Study Questions: A Two-Helix Minibinder and a Diaminobutyrate Acetyltransferase

One tryptophan gives this site its character: a broad aromatic side chain on a target strand, with two phenylalanines close by. The target is L-2,4-diaminobutyric acid acetyltransferase from Desulfarculus baarsii, and the binder is a minibinder of 67 residues. Every verdict on binding below comes from a computed prediction of the interface, and the structures are modelled too; nothing here is measured.

Target sequence: MEPLIRIPTLADGAAVHEVVLACPELDANSRYAYALLCHEFDQTARVAEIDGVVVGFVCGFRPPRRPRSLFVWQVATLPAARGLGLAGCMIEAIVADSRANGQPIDHLEATVAEHNLASRRLFAGLARRLGAPLAVEPYITAETFGAMKHPAEPLIRIGPITNQRGRGG
Starting binder sequence: QAELYRRLDYYEITLYVQEMLYDLLMARGESEDSEPTKEIKKDMEKSKKKIKKVKKQIEEAEAAEAQ

Predicted complex (target, then binder):
């Protein structure tokens, strides 16, 4: 059966919470937090369905100082649904819809500390499919989290994503 | 120590998202005692505890390197 990628609604909160709980590498928030993310941040979130069952979830937000960027916060896929490219498809759907809606996302961001080899492969694949450069850049923590002095930490950053998609292969 | 700073960034971003959700609830007139509000506040308290713990670990690691 073909996966369906769609914008979540409030009703998806419970199913999304279950998907996140099935991912031991993620810190789960409360069930209601996922319901609010699905409802209030729906434009920067997606679910993946197979046969009417939610098997994947992506959420993020537009950083206030970088409103053309999507910060990808959580990516979760049920173990049985992994290896199908669903996470990439969900993120691409967010990007594509943002352009269709006239508020384009032209960069993707994620922290290195949250993601290991699987996440690096996800973002490398996304950069290739979107035809956009991938870099590891300093993350300005003083600007984001106050005036504390410490070294800038690395951020995965993909972009710019152009109107013409330069897909290899 | 670089891993501790990365972990701190992750938890602070998490708290930022949780605070946005809390602010949305308050802007809608939700009671501070409502179940949704209490659940978001619980999430925030967990994140604050993780941030406090990581900051302490960073201080300890930097103090150990200074010796």
């Amino acid at each position: 059966m073909e996966p369906l990628i769609r914008i979540p609604t409030l009703a998806d909160g419970a199913a999304v919470h279950e998907v996140v709980l099935a991912c031991p590498e993620l810190d789960a928030n409360s069930r209601y937090a996922y319901a609010l993310l699905c409802h209030e941040f729906d434009q920067t979130a997606r679910v993946a369905e197979i046969d009417g069952v939610v098997v994947g979830f992506v959420c993020g937000f537009r950083p206030p100082r970088r409103p053309r960027s999507l910060f990808v916060w959580q990516v979760a896929t049920l173990p049985a649904a992994r290896g199908l490219g669903l996470a990439g498809c969900m993120i691409e759907a967010i990007v594509a819809d943002s352009r269709a809606n006239g508020q384009p996302i032209d960069h993707l961001e994620a922290t290195v500390a949250e993601h290991n080899l699987a996440s690096r492969r996800l973002f490398a694949g996304l950069a290739r499919r979107l035809g956009a450069p991938l870099a590891v850049e300093p993350y300005i923590t003083a600007e984001t989290f106050g005036a504390m002095k410490h070294p800038a930490e690395p951020l995965i950053r993909i972009g710019p994503i152009t109107n013409q998609r330069g897909r290899g292969g | 120590q670089a891993e501790l700073y990365r972990r701190l960034d992750y938890y602070e971003i998490t708290l930022y998202v949780q605070e946005m959700l809390y602010d949305l609830l308050m802007a809608r007139g939700e009671s501070e005692d409502s179940e949704p509000t209490k659940e978001i506040k619980k999430d925030m308290e967990k994140s604050k505890k993780k941030i406090k713990k990581v900051k302490k670990q960073i201080e300890e690691a930097e103090a150990a390197e200074a010796q």

The tryptophan is W73, and its neighbours are F61 and F71. In the starting model, binder helix 1 lays I13 and V17 over this patch and L21 among the target's A33, L36, L37 and F41. Binder R28 pairs with the target's E40. On helix 2, D43 hydrogen-bonds to S30 and K50 forms a salt bridge, a contact between opposite charges, with D27. The starting binder is the first reference. A mutant replaces it only when predicted to bind better.

1. Q: Is the Y11A, L24V mutant predicted to bind the target less well than the reference?
A: No; better binding is predicted, and both mutations are carried forward. On helix 1, Y11 only grazes the target's D27, and A11 has no steady contact. V24 still rests against E40, as L24 does. Elsewhere, binder D9 reaches T141 and Y10 reaches W73. These small shifts do not clearly explain the gain, nor show which mutation matters.

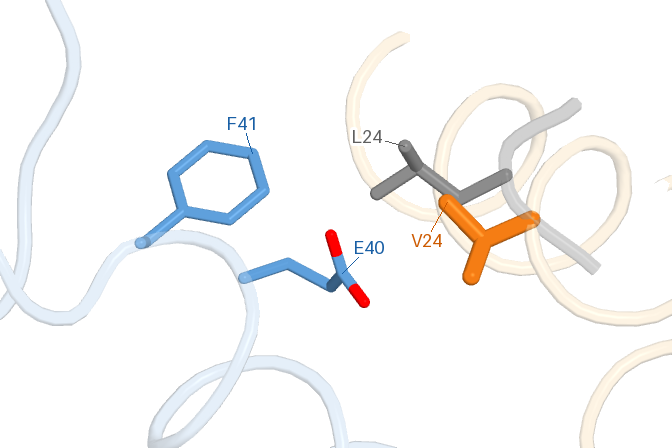
Close-up of L24V, with the old side chain gray, the new one orange and the target's E40 and F41 blue. Dashes in these pictures mark polar contacts in a single prediction; the text counts only contacts that most of the models share.

2. Q: Suppose A2Q and K50A were introduced into the binder together. What would happen to its predicted binding?
A: It would probably weaken, so the reference stays. K50, on helix 2, forms a salt bridge with the target's D27; A50 has no steady contact. Near the start of helix 1, A2 has only a faint touch on E153, which Q2 loses. Y10 also shifts from W73 to D27, and I13 leaves F61. Losing the lysine's charge may contribute, since alanine cannot pair with an aspartate.

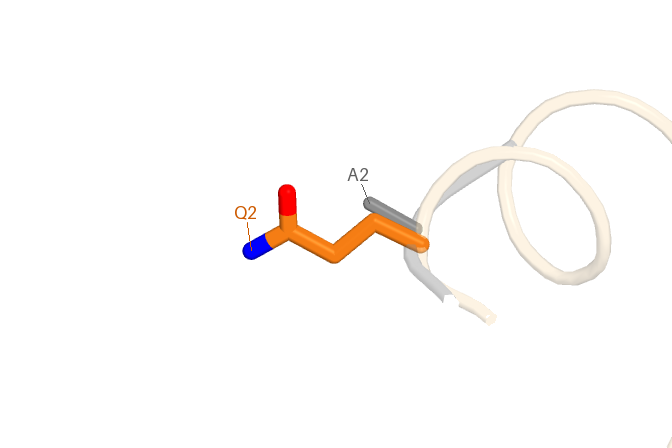
Close-up of A2Q, with the old binder laid onto the new pose and no target residue close enough to be drawn.

3. Q: I would be grateful to learn whether the I13S, D43M mutant is expected to keep, gain or lose binding to the target.
A: It is expected to lose binding by a large margin, and the reference stands. In the reference, I13 lies against the target's F61, F71 and F145, while D43 touches N29 and S30 and hydrogen-bonds to S30. The mutant's modelled pose is too uncertain to read new contacts from. One plausible reason is that small, polar serine is a poor substitute for isoleucine beside aromatic rings, but D43M changes too.

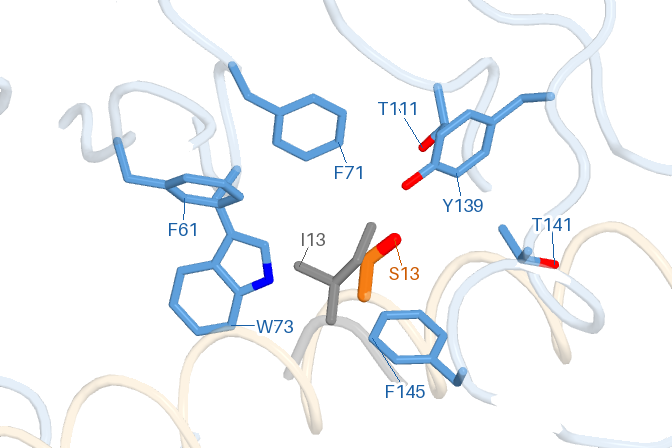
Close-up of I13S with the target's F61, F71, W73, T111, Y139, T141 and F145.

4. Q: Is weaker binding than the reference predicted for the R6H, D9T mutant?
A: No, better binding is predicted, and H6 and T9 join the reference. Both sit on helix 1. H6 keeps R6's contacts with the target's T111, V112 and A113, and adds contact and a hydrogen bond with E153. D9 touches T141 and E153 and hydrogen-bonds to H150; T9 touches Y139 and E153 instead. D9 also places a negative charge near negative E153, so neutral threonine may relieve repulsion. The two effects are not separated.

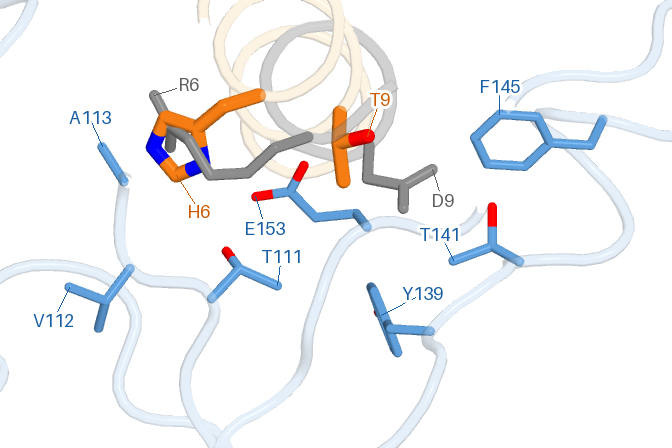
Close-up of R6H and D9T with the target's T111, V112, A113, Y139, T141, F145 and E153.

5. Q: Suppose V17F and E39Q were both made. How would the binder be expected to fare?
A: Its predicted binding would probably weaken greatly, and neither mutation is kept. On helix 1, F17 holds V17's contacts with the target's F61 and W73 and adds L37 and F41. On helix 2, Q39 still lies against Y32, as E39 does. The contact list therefore does not explain the loss. The larger phenylalanine may crowd its surroundings, but that is only an inference.

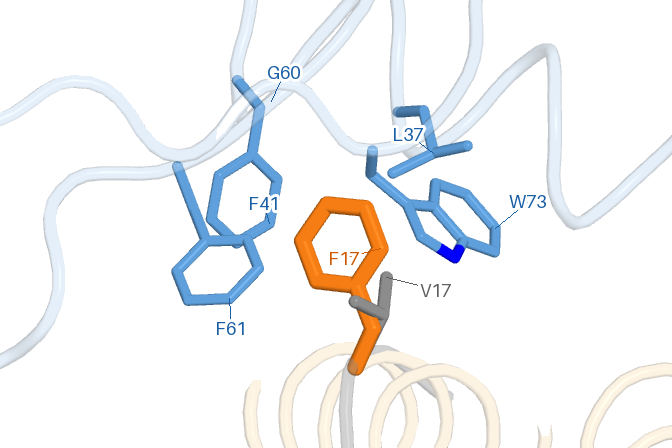
Close-up of V17F with the target's L37, F41, G60, F61 and W73.

6. Q: Is the Y10F, I13F mutant expected to keep, gain or lose binding?
A: A large loss is predicted, and the reference is unchanged. On helix 1, Y10 touches the target's W73 and hydrogen-bonds to Q74; F10 keeps the first contact but not the second. F13 still meets F61, F71 and W73, exchanging Y139 for F145. Phenylalanine lacks tyrosine's hydroxyl, so the missing hydrogen bond may contribute, though it hardly seems enough to account for so large a drop.

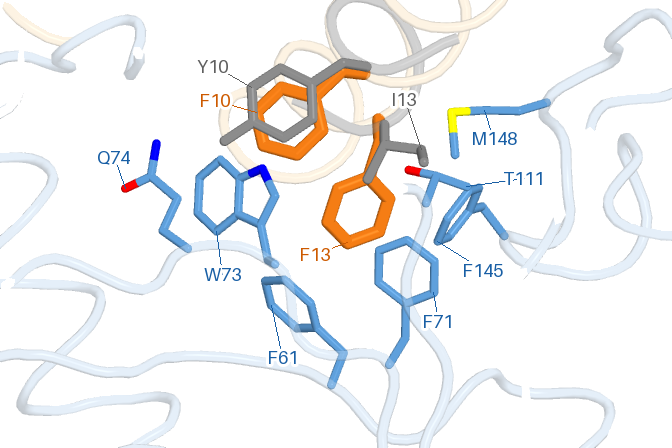
Close-up of I13F and Y10F with the target's F61, F71, W73, Q74, T111, F145 and M148.

7. Q: Is the E12H, Y16M mutant expected to bind less well than the reference?
A: No, comparable binding is expected, so the reference is kept. On helix 1, E12 has no steady contact, and H12 only skims the target's T144 and F145. Y16 rests on F61 and P64; M16 keeps F61 and gives up P64, while nearby M20 leaves F61. Methionine is also largely apolar, which may be why it serves beside F61 about as well.

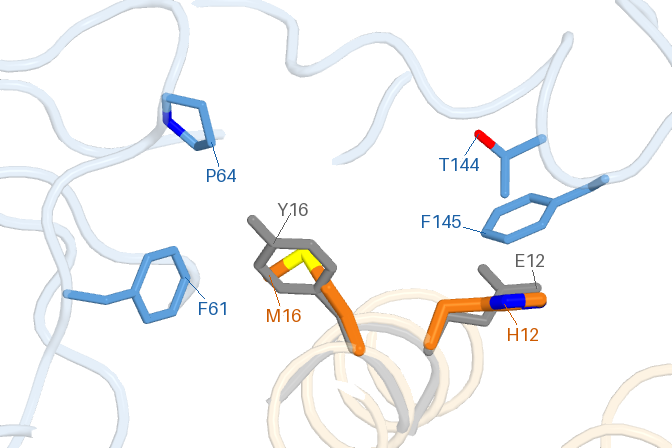
Close-up of Y16M and E12H with the target's F61, P64, T144 and F145.

8. Q: Suppose L21K and K50L were introduced together. What would become of the predicted binding?
A: It would probably weaken severely, and the reference remains. L21, in the middle of helix 1, sits among the target's A33, L36, L37 and F41, while K50 pairs with D27. The model finds no dependable pose for the mutant, so its new contacts cannot be described. A charged lysine is likely to be costly among those apolar side chains, but K50L also removes a charge pair, and the two are not separated.

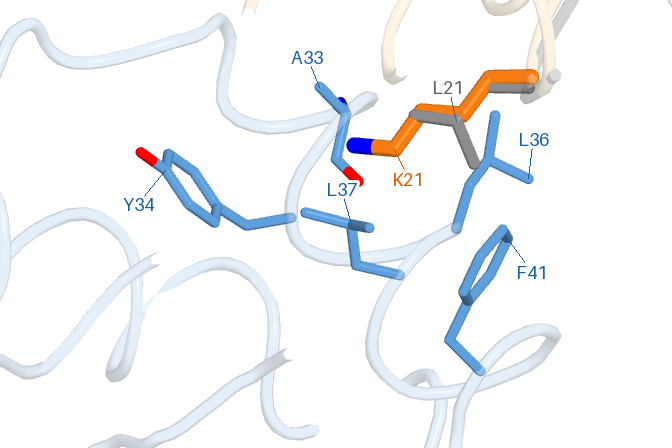
Close-up of L21K, laid onto the earlier design's pose, with the target's A33, Y34, L36, L37 and F41.

9. Q: I would be grateful to learn what is expected of the H6R, D43S mutant: binding kept, gained or lost?
A: Lost, and by a wide margin in the prediction; H6 and D43 stay. R6 keeps contact with the target's A113 but leaves T111 and V112, and its hydrogen bond to E153 now comes from the binder's own backbone. On helix 2, S43 loses every steady contact that D43 has with N29 and S30. Serine is shorter and uncharged, which may explain that part of the damage.

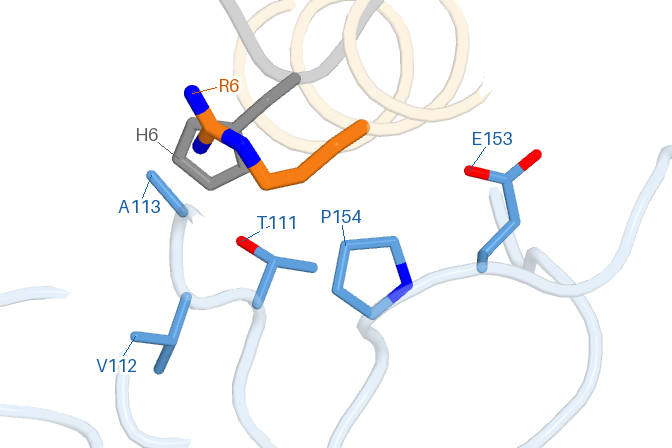
Close-up of H6R with the target's T111, V112, A113, E153 and P154.

10. Q: Is the L8T, D43W mutant predicted to bind less well than the reference?
A: Yes, much weaker binding is predicted, and the reference holds. On helix 1, T8 drops L8's faint touch on the target's H150, while neighbouring T9 gains a hydrogen bond to E153. W43 still covers N29 and S30 but makes neither of D43's hydrogen bonds to S30, one of which goes to the target's backbone. Losing aspartate's polar contacts is a plausible cause, though L8T is present as well.

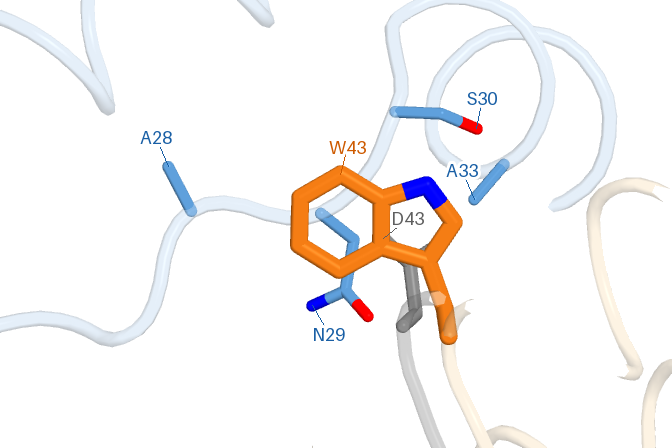
Close-up of D43W with the target's A28, N29, S30 and A33.

11. Q: Suppose L25Y and E35F were introduced into the binder. What would be expected to happen to its binding?
A: Probably little change at all, so neither is adopted. On helix 1, Y25 keeps L25's contact with the target's L36 and adds contact and a hydrogen bond with E40. On helix 2, F35 settles against Y32, which E35 only brushes. Y5 also gains a hydrogen bond to the backbone of K149. Against this, Y10 leaves W73, and both L21 and I40 leave A33. Gains and losses may roughly cancel.

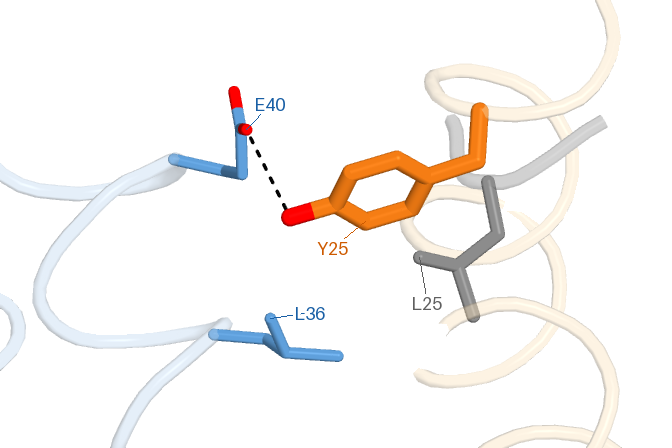
Close-up of L25Y with the target's L36 and E40.

12. Q: Is the I13V, L21I mutant expected to keep, gain or lose binding?
A: It is expected to lose some binding, and the reference stays. V13 still meets the target's F61, F71 and W73 but no longer Y139. I21 keeps A33, L36 and L37 but no longer touches F41. Both new residues are apolar, so the character of the contact survives; the reduced apolar coverage may explain the loss. The mutant does not show which position matters more.

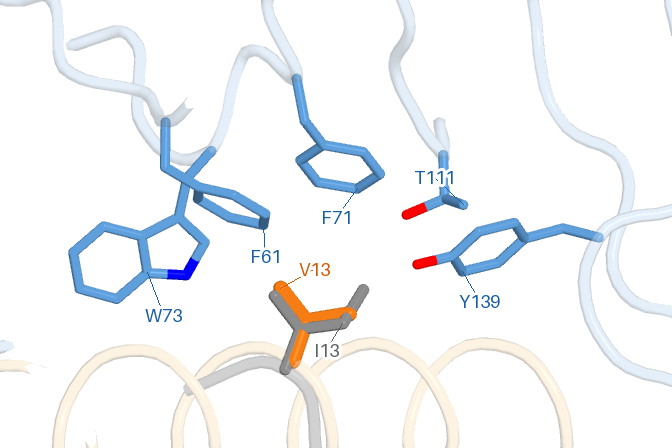
Close-up of I13V with the target's F61, F71, W73, T111 and Y139.

13. Q: Is the L21R, E35N mutant expected to bind the target less well than the reference?
A: Yes, far weaker binding is expected, and L21 and E35 are retained. L21 touches the target's A33, L36, L37 and F41; E35, on helix 2, only grazes Y32. No trustworthy pose emerges for the mutant, so the fate of these contacts is unknown. Arginine's charge is probably ill suited to L21's apolar surroundings, although E35N is not ruled out.

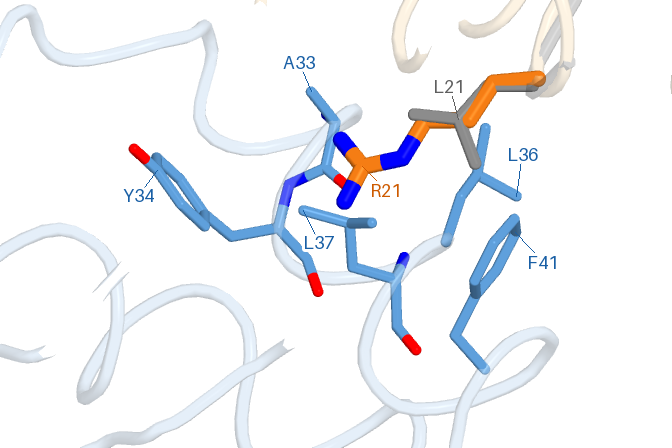
Close-up of L21R, laid onto the earlier design's pose, with the target's A33, Y34, L36, L37 and F41.

14. Q: Suppose E39V and I40Y were made side by side on helix 2. What would follow for the predicted binding?
A: It would probably weaken a great deal, and the reference is unchanged. V39 still touches the target's Y32, as E39 does. Y40 keeps I40's contacts with A33 and L36, and adds contact with Y32 and a hydrogen bond to its backbone. On paper the interface grows, so the contacts do not explain the predicted loss.

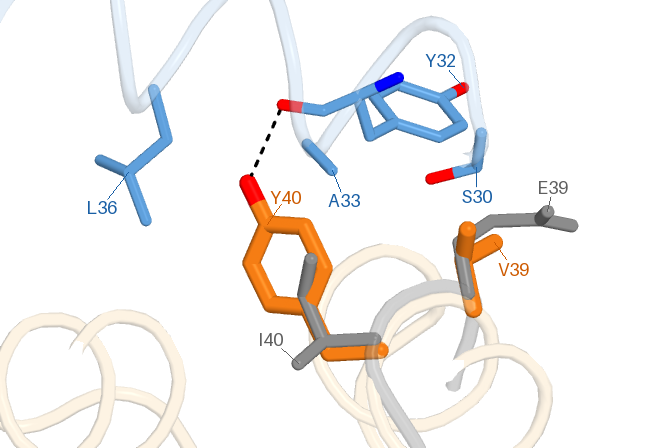
Close-up of I40Y and E39V with the target's S30, Y32, A33 and L36.

15. Q: I would be grateful to learn whether the L21E, V24P mutant is expected to keep, gain or lose binding to the target.
A: A heavy loss is expected, and both mutations are dropped. L21 sits among the target's A33, L36, L37 and F41, and V24 rests against E40. The mutant has no pose reliable enough to interpret. Glutamate brings charge to an apolar spot and proline tends to disrupt helices, so either could be responsible.

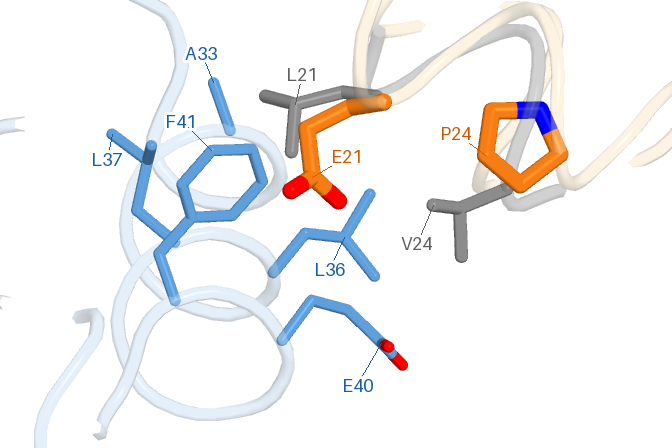
Close-up of L21E and V24P, laid onto the earlier design's pose, with the target's A33, L36, L37, E40 and F41.

16. Q: Is weaker binding than the reference predicted for the Y10R, E39A mutant?
A: No; better binding is predicted, and R10 and A39 enter the reference. On helix 1, Y10 touches the target's W73 and hydrogen-bonds to Q74. R10 instead hydrogen-bonds to the backbone of W73 and to T111, while T14 loses its hydrogen bond to W73. On helix 2, A39 keeps E39's contact with Y32. Arginine's capacity for several hydrogen bonds may help, but E39A could share the credit.

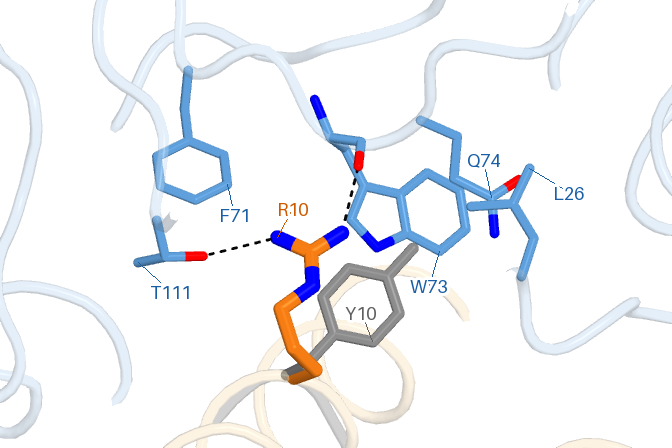
Close-up of Y10R with the target's L26, F71, W73, Q74 and T111.

17. Q: Suppose R10Q and L21F were introduced. What would happen to the predicted binding?
A: It would probably weaken greatly, so R10 and L21 stay. Q10 keeps the hydrogen bond to the target's T111 but loses the one to the backbone of W73. F21 still touches A33, L36, L37 and F41, and V24 gains F41. The lost hydrogen bond may contribute, but the contacts do not account for the size of the drop.

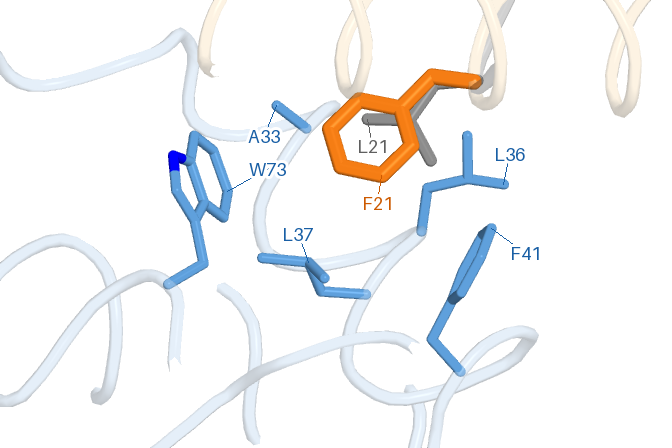
Close-up of L21F with the target's A33, L36, L37, F41 and W73.

18. Q: Is the A11H, V54T mutant expected to keep, gain or lose binding?
A: It is expected to keep it, with no real change, so the reference stands. H11 gains a hydrogen bond to the target's D27, where A11 has no steady contact. R10 turns to form a salt bridge with D27, giving up its hydrogen bonds to T111 and the backbone of W73. Position 54, on helix 2, has no steady contact before or after. The new polar contacts may simply offset the lost ones.

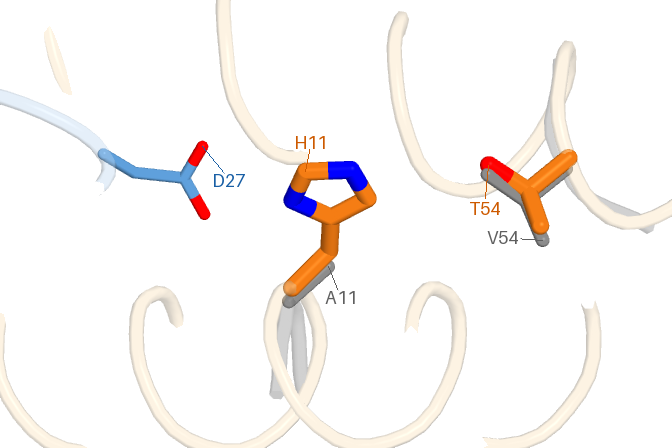
Close-up of A11H and V54T with the target's D27.

The overall best is the mutant from question 16, which carries R6H, D9T, Y10R, Y11A, L24V and E39A. It is predicted to bind far better than the starting binder.

Final binder sequence: QAELYHRLTRAEITLYVQEMLYDVLMARGESEDSEPTKAIKKDMEKSKKKIKKVKKQIEEAEAAEAQ

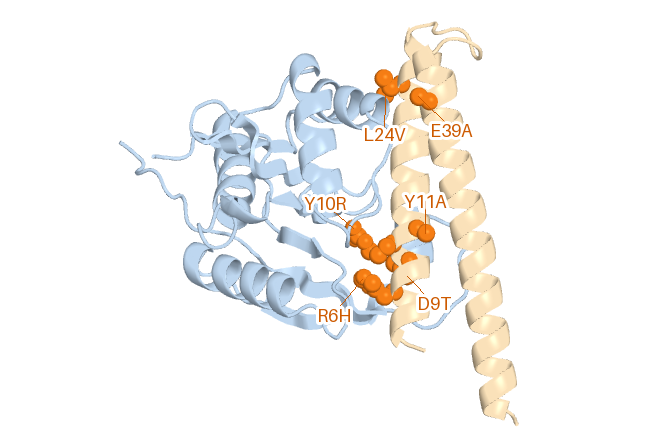
The whole final complex, with the target pale blue, the binder pale orange and the side chains that differ from the start shown as orange spheres.

What does this target want from a binder? The predictions favor an apolar face on helix 1. I13 suits F61, F71 and W73: serine, phenylalanine and valine there all appear in mutants predicted to be weaker. L21 suits A33, L36, L37 and F41: lysine, arginine, glutamate and phenylalanine accompany large predicted losses, and isoleucine a smaller one. V17 is also best kept, since V17F appears in a mutant predicted to be much weaker.

At the edges, polar chemistry matters more. D43 is favored for its hydrogen bonds to S30; methionine, serine and tryptophan all come with large predicted losses. K50 is favored opposite D27. Near E153, H6 and neutral T9 arrive with a predicted gain, whereas returning position 6 to arginine accompanies a predicted loss. R10, reaching T111 and the backbone of W73, arrives with another predicted gain.

The predictions advise against charge at position 21, and against judging a mutation by its contact count: V17F and I40Y add contacts in mutants predicted to fare far worse. Positions 12, 16, 25 and 35 appear to tolerate at least one change each. Because every mutant carries two mutations, each of these lessons is a leaning rather than a proof.